Substitutions in a nanobody against a DUF2249 domain-containing protein

The target is a DUF2249 domain-containing protein from Gammaproteobacteria.

Target sequence: MSRPGELCCDVQDLPAPEPMNEVLKALEQIQPGGYVRMMHRMEPGPLYGVLRDMGYEYQIQLQGEAPFELMIYHKGDELALQRLAQAYGDLER

Starting nanobody, numbered sequentially rather than by an antibody scheme: QVQLQESGGGLVEAGGSLRLSCLGSGLASIFYSVGWFRQAPGKEREFVASINLDGGRTNYADSVKGRFTISRDNAKNTVYLQMSSLKPEDTAVYYCAGETYSGGEVWGQGTQVTVSS

Co-folded model of the target and the binder:
């Protein structure tokens, strides 16, 4: 764990639908102030609705360590937002 | 069933241009995301570029940024990769892959691009 509150979830080499399954499992692990960093080979469009329905928000980083990275945290978690801003600056939504 | 098919590959001189196409077909063939990947002999497949459903988010590997442009025409269910300033190291089989709205992943069979020096 290289950044405060970050749980890395590298799913770049997993076949569909395993990337979604692994991300959802990782989300069960985070605590208040934590976020999941999903590392994927391309944008996971179907996941967005699932995340919003479950009360999560996300931010997007292109060409991080993976081609597509999604930072996922509980809606309204101000500490997670502060940690994301410190680590990555302003990311896309 | 949903299919993707690449076309537009071929032999081109260094510095030249090619335009690849990725045509989607079959029932429910709209893709949320489409990406281009390439694999040179003896190397692992690598990401080249991707585009989201409305075209508002594009993503490029550093090795192609400024030389390649991805675009899509949803009326034709086609994604394009315009390749310019081609180099011998761009020689590879190029694959397109698309994410279906059901969460599945579809890959084309690939098209060969060969850049001669």
């Amino acid at each position: 764990m290289s950044r405060p509150g970050e749980l890395c979830c590298d799913v770049q080499d997993l076949p569909a639908p395993e990337p979604m399954n692994e991300v959802l499992k990782a989300l069960e692990q985070i605590q208040p102030g934590g976020y999941v960093r999903m590392m994927h080979r391309m944008e996971p469009g179907p996941l967005y609705g699932v995340l919003r329905d479950m009360g999560y928000e996300y931010q997007i980083q292109l060409q991080g360590e993976a081609p597509f990275e999604l930072m996922i945290y509980h809606k309204g978690d101000e500490l997670a937002l502060q940690r994301l801003a410190q680590a990555y600056g302003d990311l896309e939504r | 069933q949903v299919q993707l098919q690449e076309s537009g590959g071929g032999l081109v001189e260094a510095g030249g241009s090619l335009r690849l196409s990725c045509l989607g077909s079959g029932l429910a063939s709209i893709f949320y995301s489409v990406g281009w990947f390439r694999q040179a002999p003896g190397k692992e497949r690598e990401f080249v570029a991707s585009i989201n459903l409305d075209g508002g988010r594009t993503n490029y590997a550093d090795s192609v940024k400024g030389r390649f442009t991805i675009s899509r025409d949803n009326a034709k269910n086609t994604v394009y990769l315009q390749m310019s300033s081609l180099k011998p190291e761009d020689t590879a089989v190029y694959y397109c892959a698309g994410e279906t709205y059901s969460g599945g992943e579809v890959w084309g069979q690939g098209t060969q691009v060969t850049v001669s020096s």

Nothing here has been tested at the bench, so all structures and all changes in binding are computed predictions.

G104→V, in the nanobody's CDR3, is predicted to be neutral. The glycine only grazes target A16, and the valine finds no lasting contact of its own. Elsewhere, nanobody E99 stops packing against target P44. The added hydrophobic bulk apparently has nothing to rest on, and the starting design remains the running best.

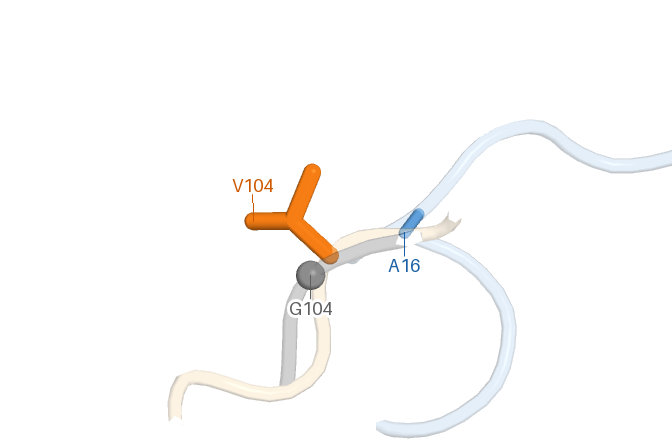
G104→V near target A16, with the old side chain in gray, the new one in orange and target residues in blue. The close-ups each come from a single predicted structure, whose polar contacts are dashed; a bond that most other predictions lack is treated as absent in the text.

With N59→V/A97→F, predicted affinity decreases sharply. N59, in CDR2, lies against target L62 and Q63 and hydrogen-bonds to Q63 and the backbone of P67, while A97, at the base of CDR3, just brushes target M42. The mutant cannot be placed reliably on the target. Valine cannot make the amide's hydrogen bonds, and phenylalanine may be too large for the alanine's space, but the two effects cannot be separated here.

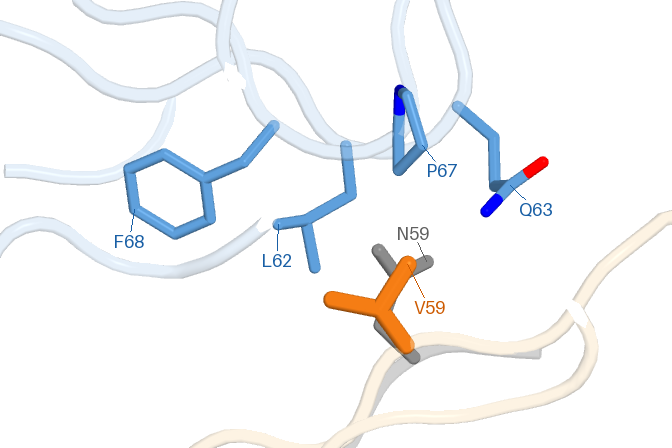
The N59→V substitution with target L62, Q63, P67 and F68.

S33→V, in CDR1, is predicted to be strongly deleterious. The serine hydrogen-bonds to the backbone of target E43, and with valine there is no trustworthy model of the complex. Valine is only modestly larger but has no hydroxyl, so the likely problem is a target backbone group left without its polar partner.

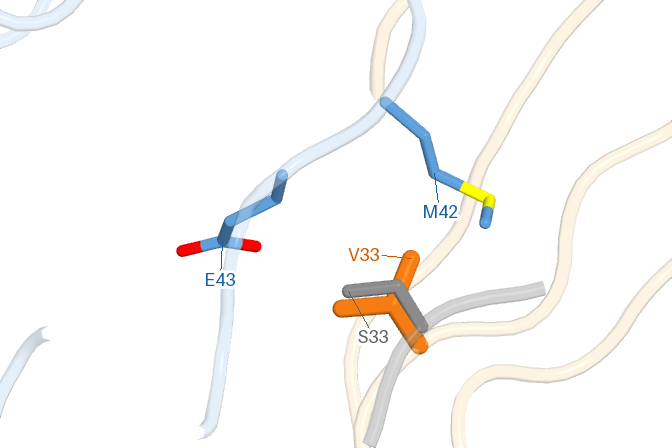
S33→V beside target M42 and E43.

The N59→R mutant is predicted to bind much more weakly. Its binding mode is uncertain, so there are no new contacts to compare with the asparagine's bonds to target Q63 and P67. Arginine has plenty of hydrogen-bond donors, but they sit at the end of a long, charged side chain. This site probably needs a short polar group at just the right distance.

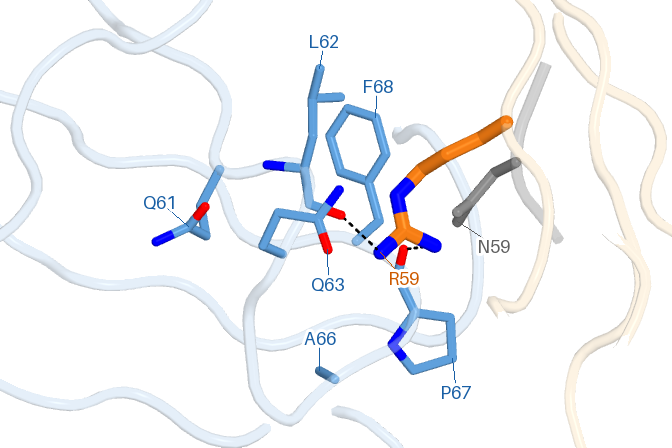
N59→R among target Q61, L62, Q63, A66, P67 and F68.

Y32→N comes out far behind in the prediction. This CDR1 tyrosine rests on target G45 and P46, at the start of a helix, and the mutant settles into no convincing orientation. Glycine and proline offer a surface that suits a flat ring, and a small polar amide presumably covers too little of it.

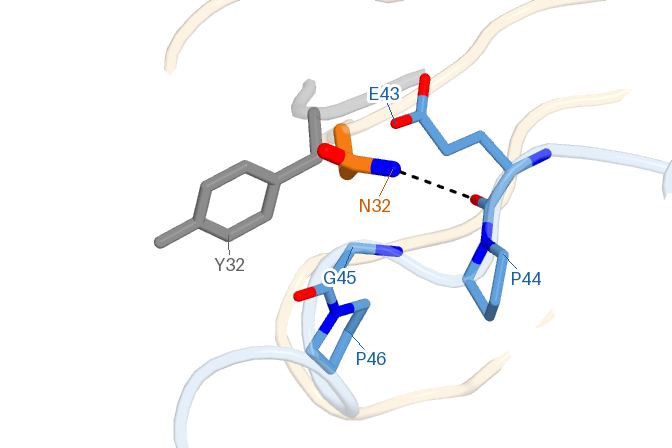
Y32→N with target E43, P44, G45 and P46.

For Y32→F, predicted affinity is essentially unchanged. The phenylalanine packs against target E43 and G45, where the tyrosine packs against G45 and P46. Despite the shift, the ring still covers the same stretch of the target, which suggests that the hydroxyl contributes little. The running best keeps its tyrosine.

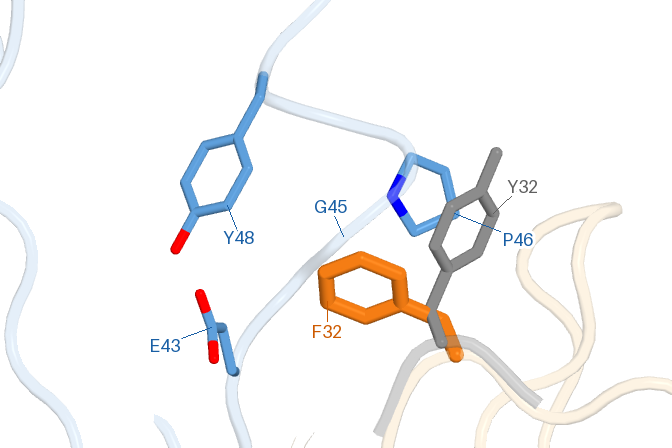
Y32→F alongside target E43, G45, P46 and Y48.

With T58→S, in CDR2, the modelled interaction gets weaker. The threonine makes only marginal contact with target L62, yet removing its methyl group leaves the complex without a dependable pose. The contacts do not explain this. One possibility is that the beta-branched threonine steadies the strand carrying its neighbours R57 and N59, both of which bind the target directly in the model.

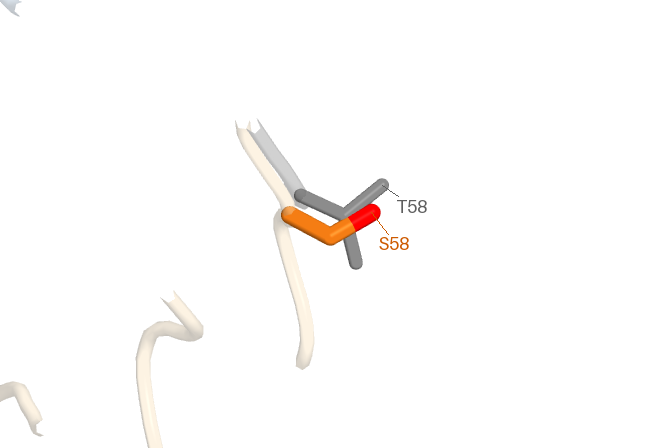
T58→S, with no target residue near enough to be drawn.

Y32→P is predicted to be highly deleterious. The tyrosine's packing on target G45 and P46 gives way to a complex that cannot be modelled with confidence. Proline lacks the broad aromatic face, and it also restricts the backbone, so it may distort CDR1 right next to the hydrogen bond made by S33.

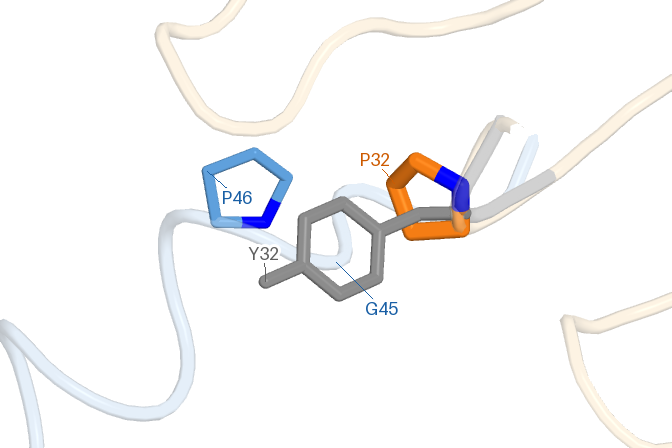
Y32→P laid onto the earlier design's pose, with target G45 and P46.

The S33→T/T58→L mutant is predicted to bind more tightly. T33 keeps the hydrogen bond to the backbone of target E43 and adds packing against M42 and E43. L58, like the threonine it replaces, hardly reaches target L62. The new contacts point toward position 33, although this double mutant alone cannot assign the credit. Threonine has nearly the shape of valine, so the contrast with S33→V suggests that extra bulk is acceptable as long as the hydroxyl stays. Both substitutions are carried forward as the new running best.

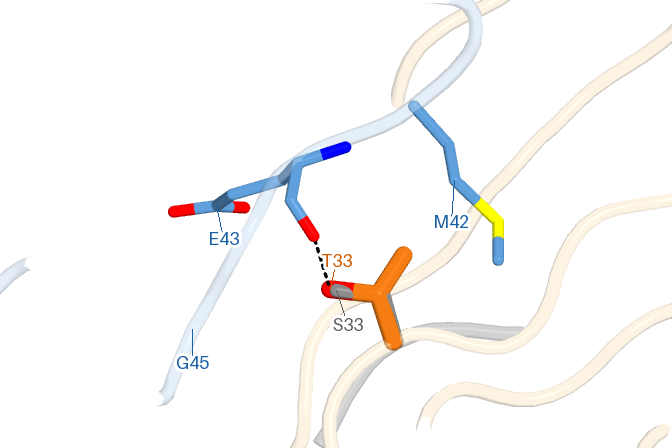
The S33→T substitution with target M42, E43 and G45.

Y32→W makes no real difference to predicted affinity. Tryptophan lies on target G45 and P46 just as tyrosine does, while nanobody R57 loses its contact with target I60. All three aromatic residues fare about equally at position 32, whereas asparagine and proline fare badly, so a flat ring seems to matter more than its exact size. Y32 stays.

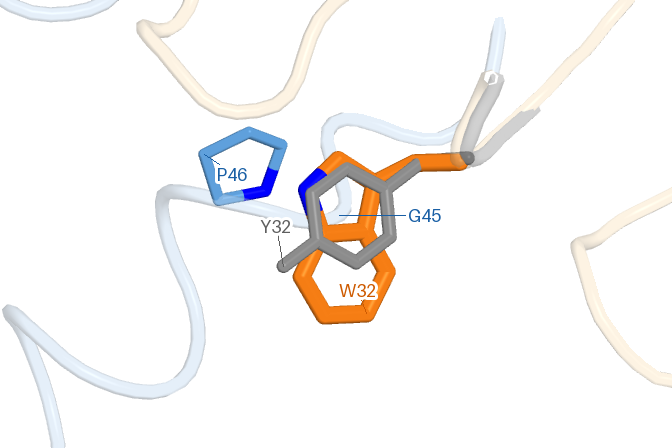
Y32→W against target G45 and P46.

With E99→R, in CDR3, the modelled interaction gets far weaker. The glutamate packs against target P44 and P46 and hydrogen-bonds to the backbone of G45, and the arginine mutant has no well-defined position on the target. The first turn of a helix exposes backbone NH groups, which make good partners for a carboxylate. Arginine is a donor with the opposite charge and probably cannot take over that role.

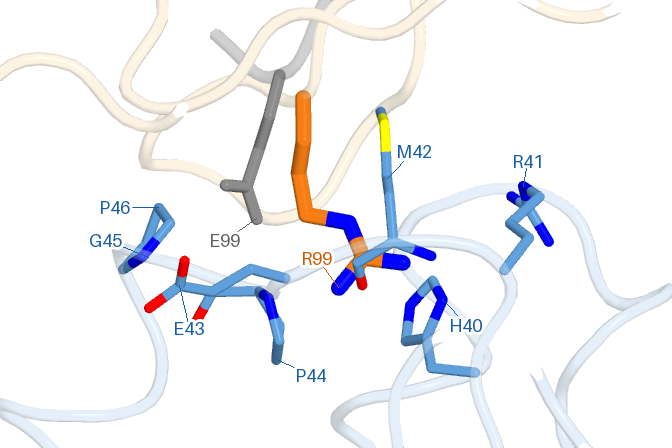
E99→R laid onto the earlier design's pose, with target residues H40 through P46.

E105→D, also in CDR3, comes out behind in the prediction. The glutamate forms a salt bridge with target R41 and packs against M42. Aspartate keeps the salt bridge but, being one methylene shorter, no longer packs on the methionine. Nanobody R57 also loses target I60, though the same happens in Y32→W at no apparent cost. The lost M42 contact is therefore the likelier cause, and charge alone seems insufficient here.

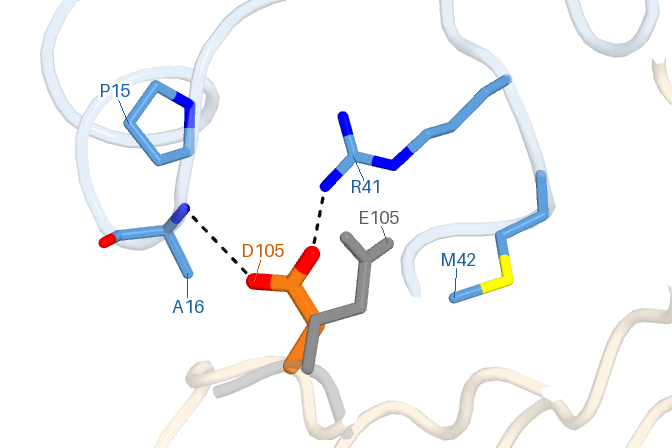
E105→D with target P15, A16, R41 and M42.

Predicted affinity decreases steeply for R57→Y. This CDR2 arginine makes salt bridges to target E43 and E92 and packs against E43, I60 and L62. With tyrosine, the prediction yields no credible arrangement of the two proteins. A ring could in principle cover the hydrophobic residues, but it offers no positive charge to the two glutamates, which is probably the larger loss.

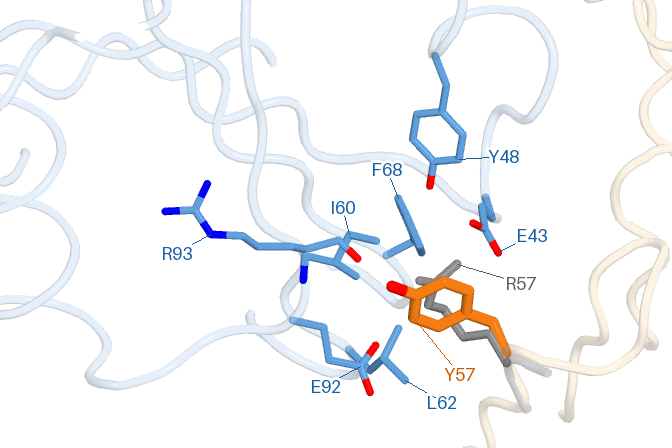
R57→Y laid onto the earlier design's pose, with target E43, Y48, I60, L62, F68, E92 and R93.

The E99→I/G104→S mutant is predicted to bind far more weakly, and how it would sit on the target is unclear. Isoleucine might pack against the target prolines, but its side chain cannot replace the glutamate's hydrogen bond to G45. G104 has only a glancing contact with target A16 and tolerates valine, so suspicion falls mainly on position 99, though the serine is not tested separately.

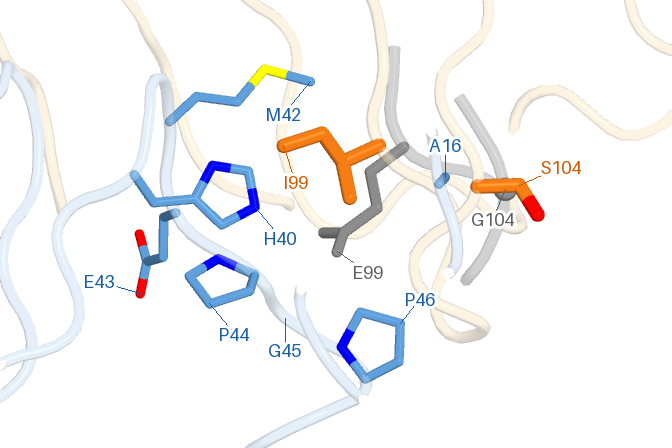
E99→I/G104→S laid onto the earlier design's pose, with target A16, H40 and M42 through P46.

G103→W, in CDR3, is predicted to be beneficial. The glycine merely skims target A16 and P46, whereas the tryptophan packs against M20, P46, L47 and V50. These helical residues form a hydrophobic patch that glycine has no side chain to reach, and burying it under the indole is the likely source of the gain. Valine at neighbouring position 104 finds no such surface, so it matters where the bulk is placed. W103 joins T33 and L58 in the running best.

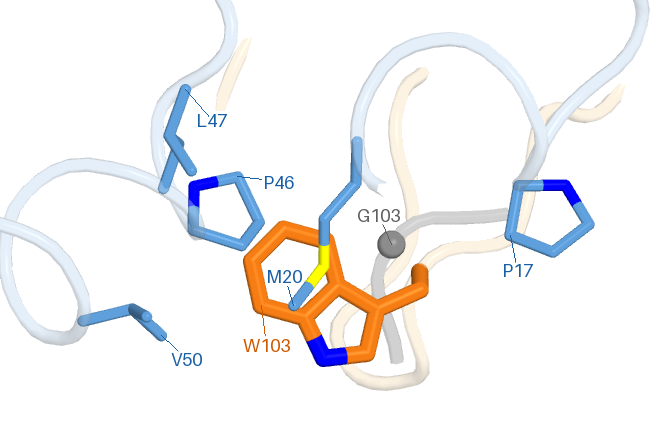
G103→W with target P17, M20, P46, L47 and V50.

R57→G comes out a long way behind in the prediction. In the running best, the arginine still pairs with target E43 and E92 and packs on E43 and L62. Glycine removes the whole side chain, and no reliable complex emerges. Since a large neutral residue and a tiny one both do poorly, the missing positive charge is the simplest shared explanation.

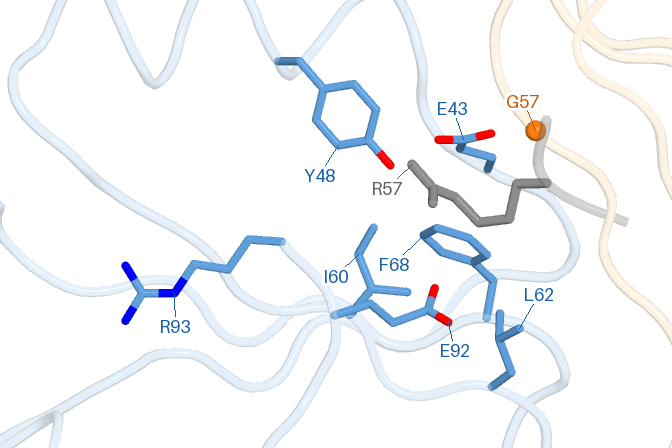
R57→G among target E43, Y48, I60, L62, F68, E92 and R93.

For N59→F, the modelled interaction gets much weaker, and the binding geometry is again unresolved. Target L62 and P67 might look inviting for a hydrophobic ring, but phenylalanine cannot reproduce the hydrogen bonds to Q63 and the P67 backbone. Together with the arginine and valine mutants, this suggests that both the small size and the polarity of asparagine matter.

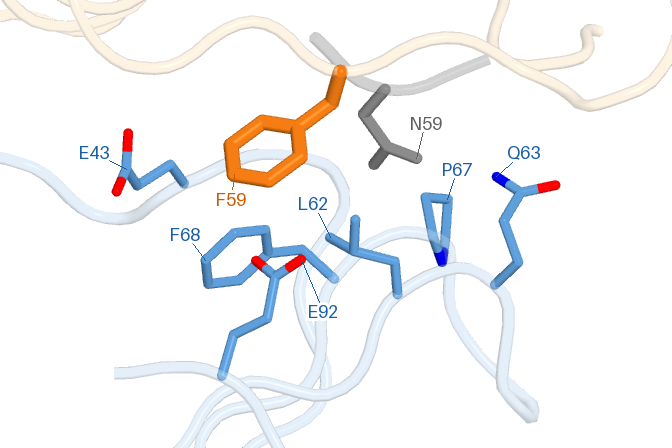
N59→F with target E43, L62, Q63, P67, F68 and E92.

With L58→T, which restores the starting residue, predicted affinity increases. Both side chains only graze target L62, so direct contacts do not account for the difference. Threonine is favored over both serine and leucine, which fits a role in supporting the CDR2 strand. The result also suggests that the earlier double mutant owes its gain to T33. The reversion is kept.

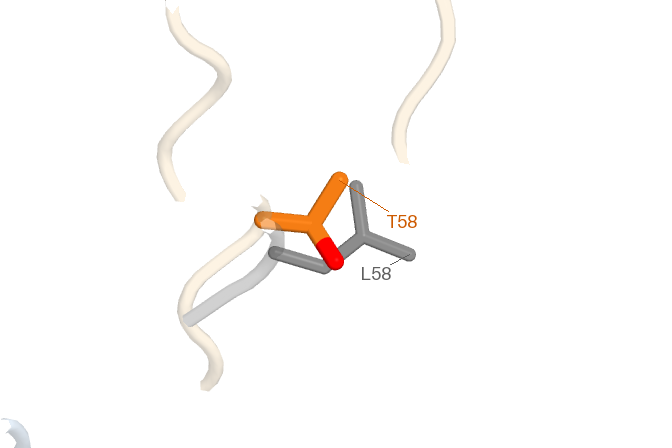
L58→T, with no target residue within drawing range.

The best design overall is the starting nanobody with S33→T/G103→W. It is predicted to bind much more tightly than the start, and its interface is modelled with confidence.

Final sequence: QVQLQESGGGLVEAGGSLRLSCLGSGLASIFYTVGWFRQAPGKEREFVASINLDGGRTNYADSVKGRFTISRDNAKNTVYLQMSSLKPEDTAVYYCAGETYSWGEVWGQGTQVTVSS

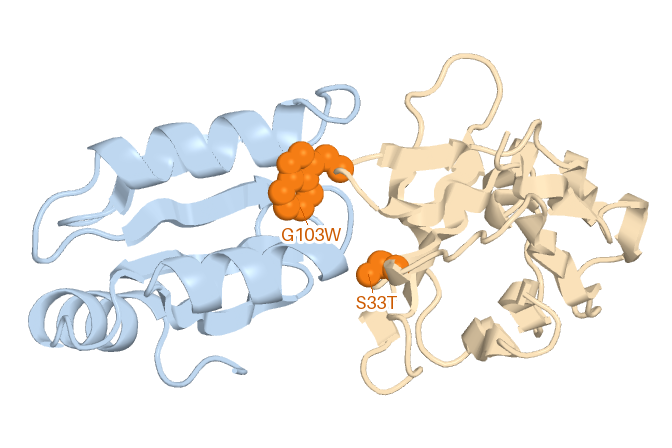
The whole final complex, with the target in pale blue, the nanobody in pale orange and the side chains that differ from the start as orange spheres.

Against this target, the predictions favor a binder that satisfies the polar groups from R41 to G45 and covers the hydrophobic surface next to them. On the nanobody, that means threonine at 33 to bond to the target's E43 backbone and pack on M42, glutamate at 99 for the G45 backbone, and the full length of glutamate at 105 for R41 and M42. In CDR2, they favor arginine at 57 for target E43 and E92, threonine at 58, and asparagine at 59 for Q63 and the P67 backbone.

For packing, they favor any of the tested aromatic rings at 32, near target G45 and P46, and tryptophan at 103, which in the final model covers P17, M20, P46, L47 and V50. Framework residues F37 and F47, never varied, rest on target R41/M42 and P67 respectively. The changes to avoid are those that trade a hydrogen bond or salt bridge for hydrophobic bulk, put arginine at 59 or 99, shorten E105 or remove the ring at 32. Added bulk is predicted to pay where it reaches the target without displacing a polar contact.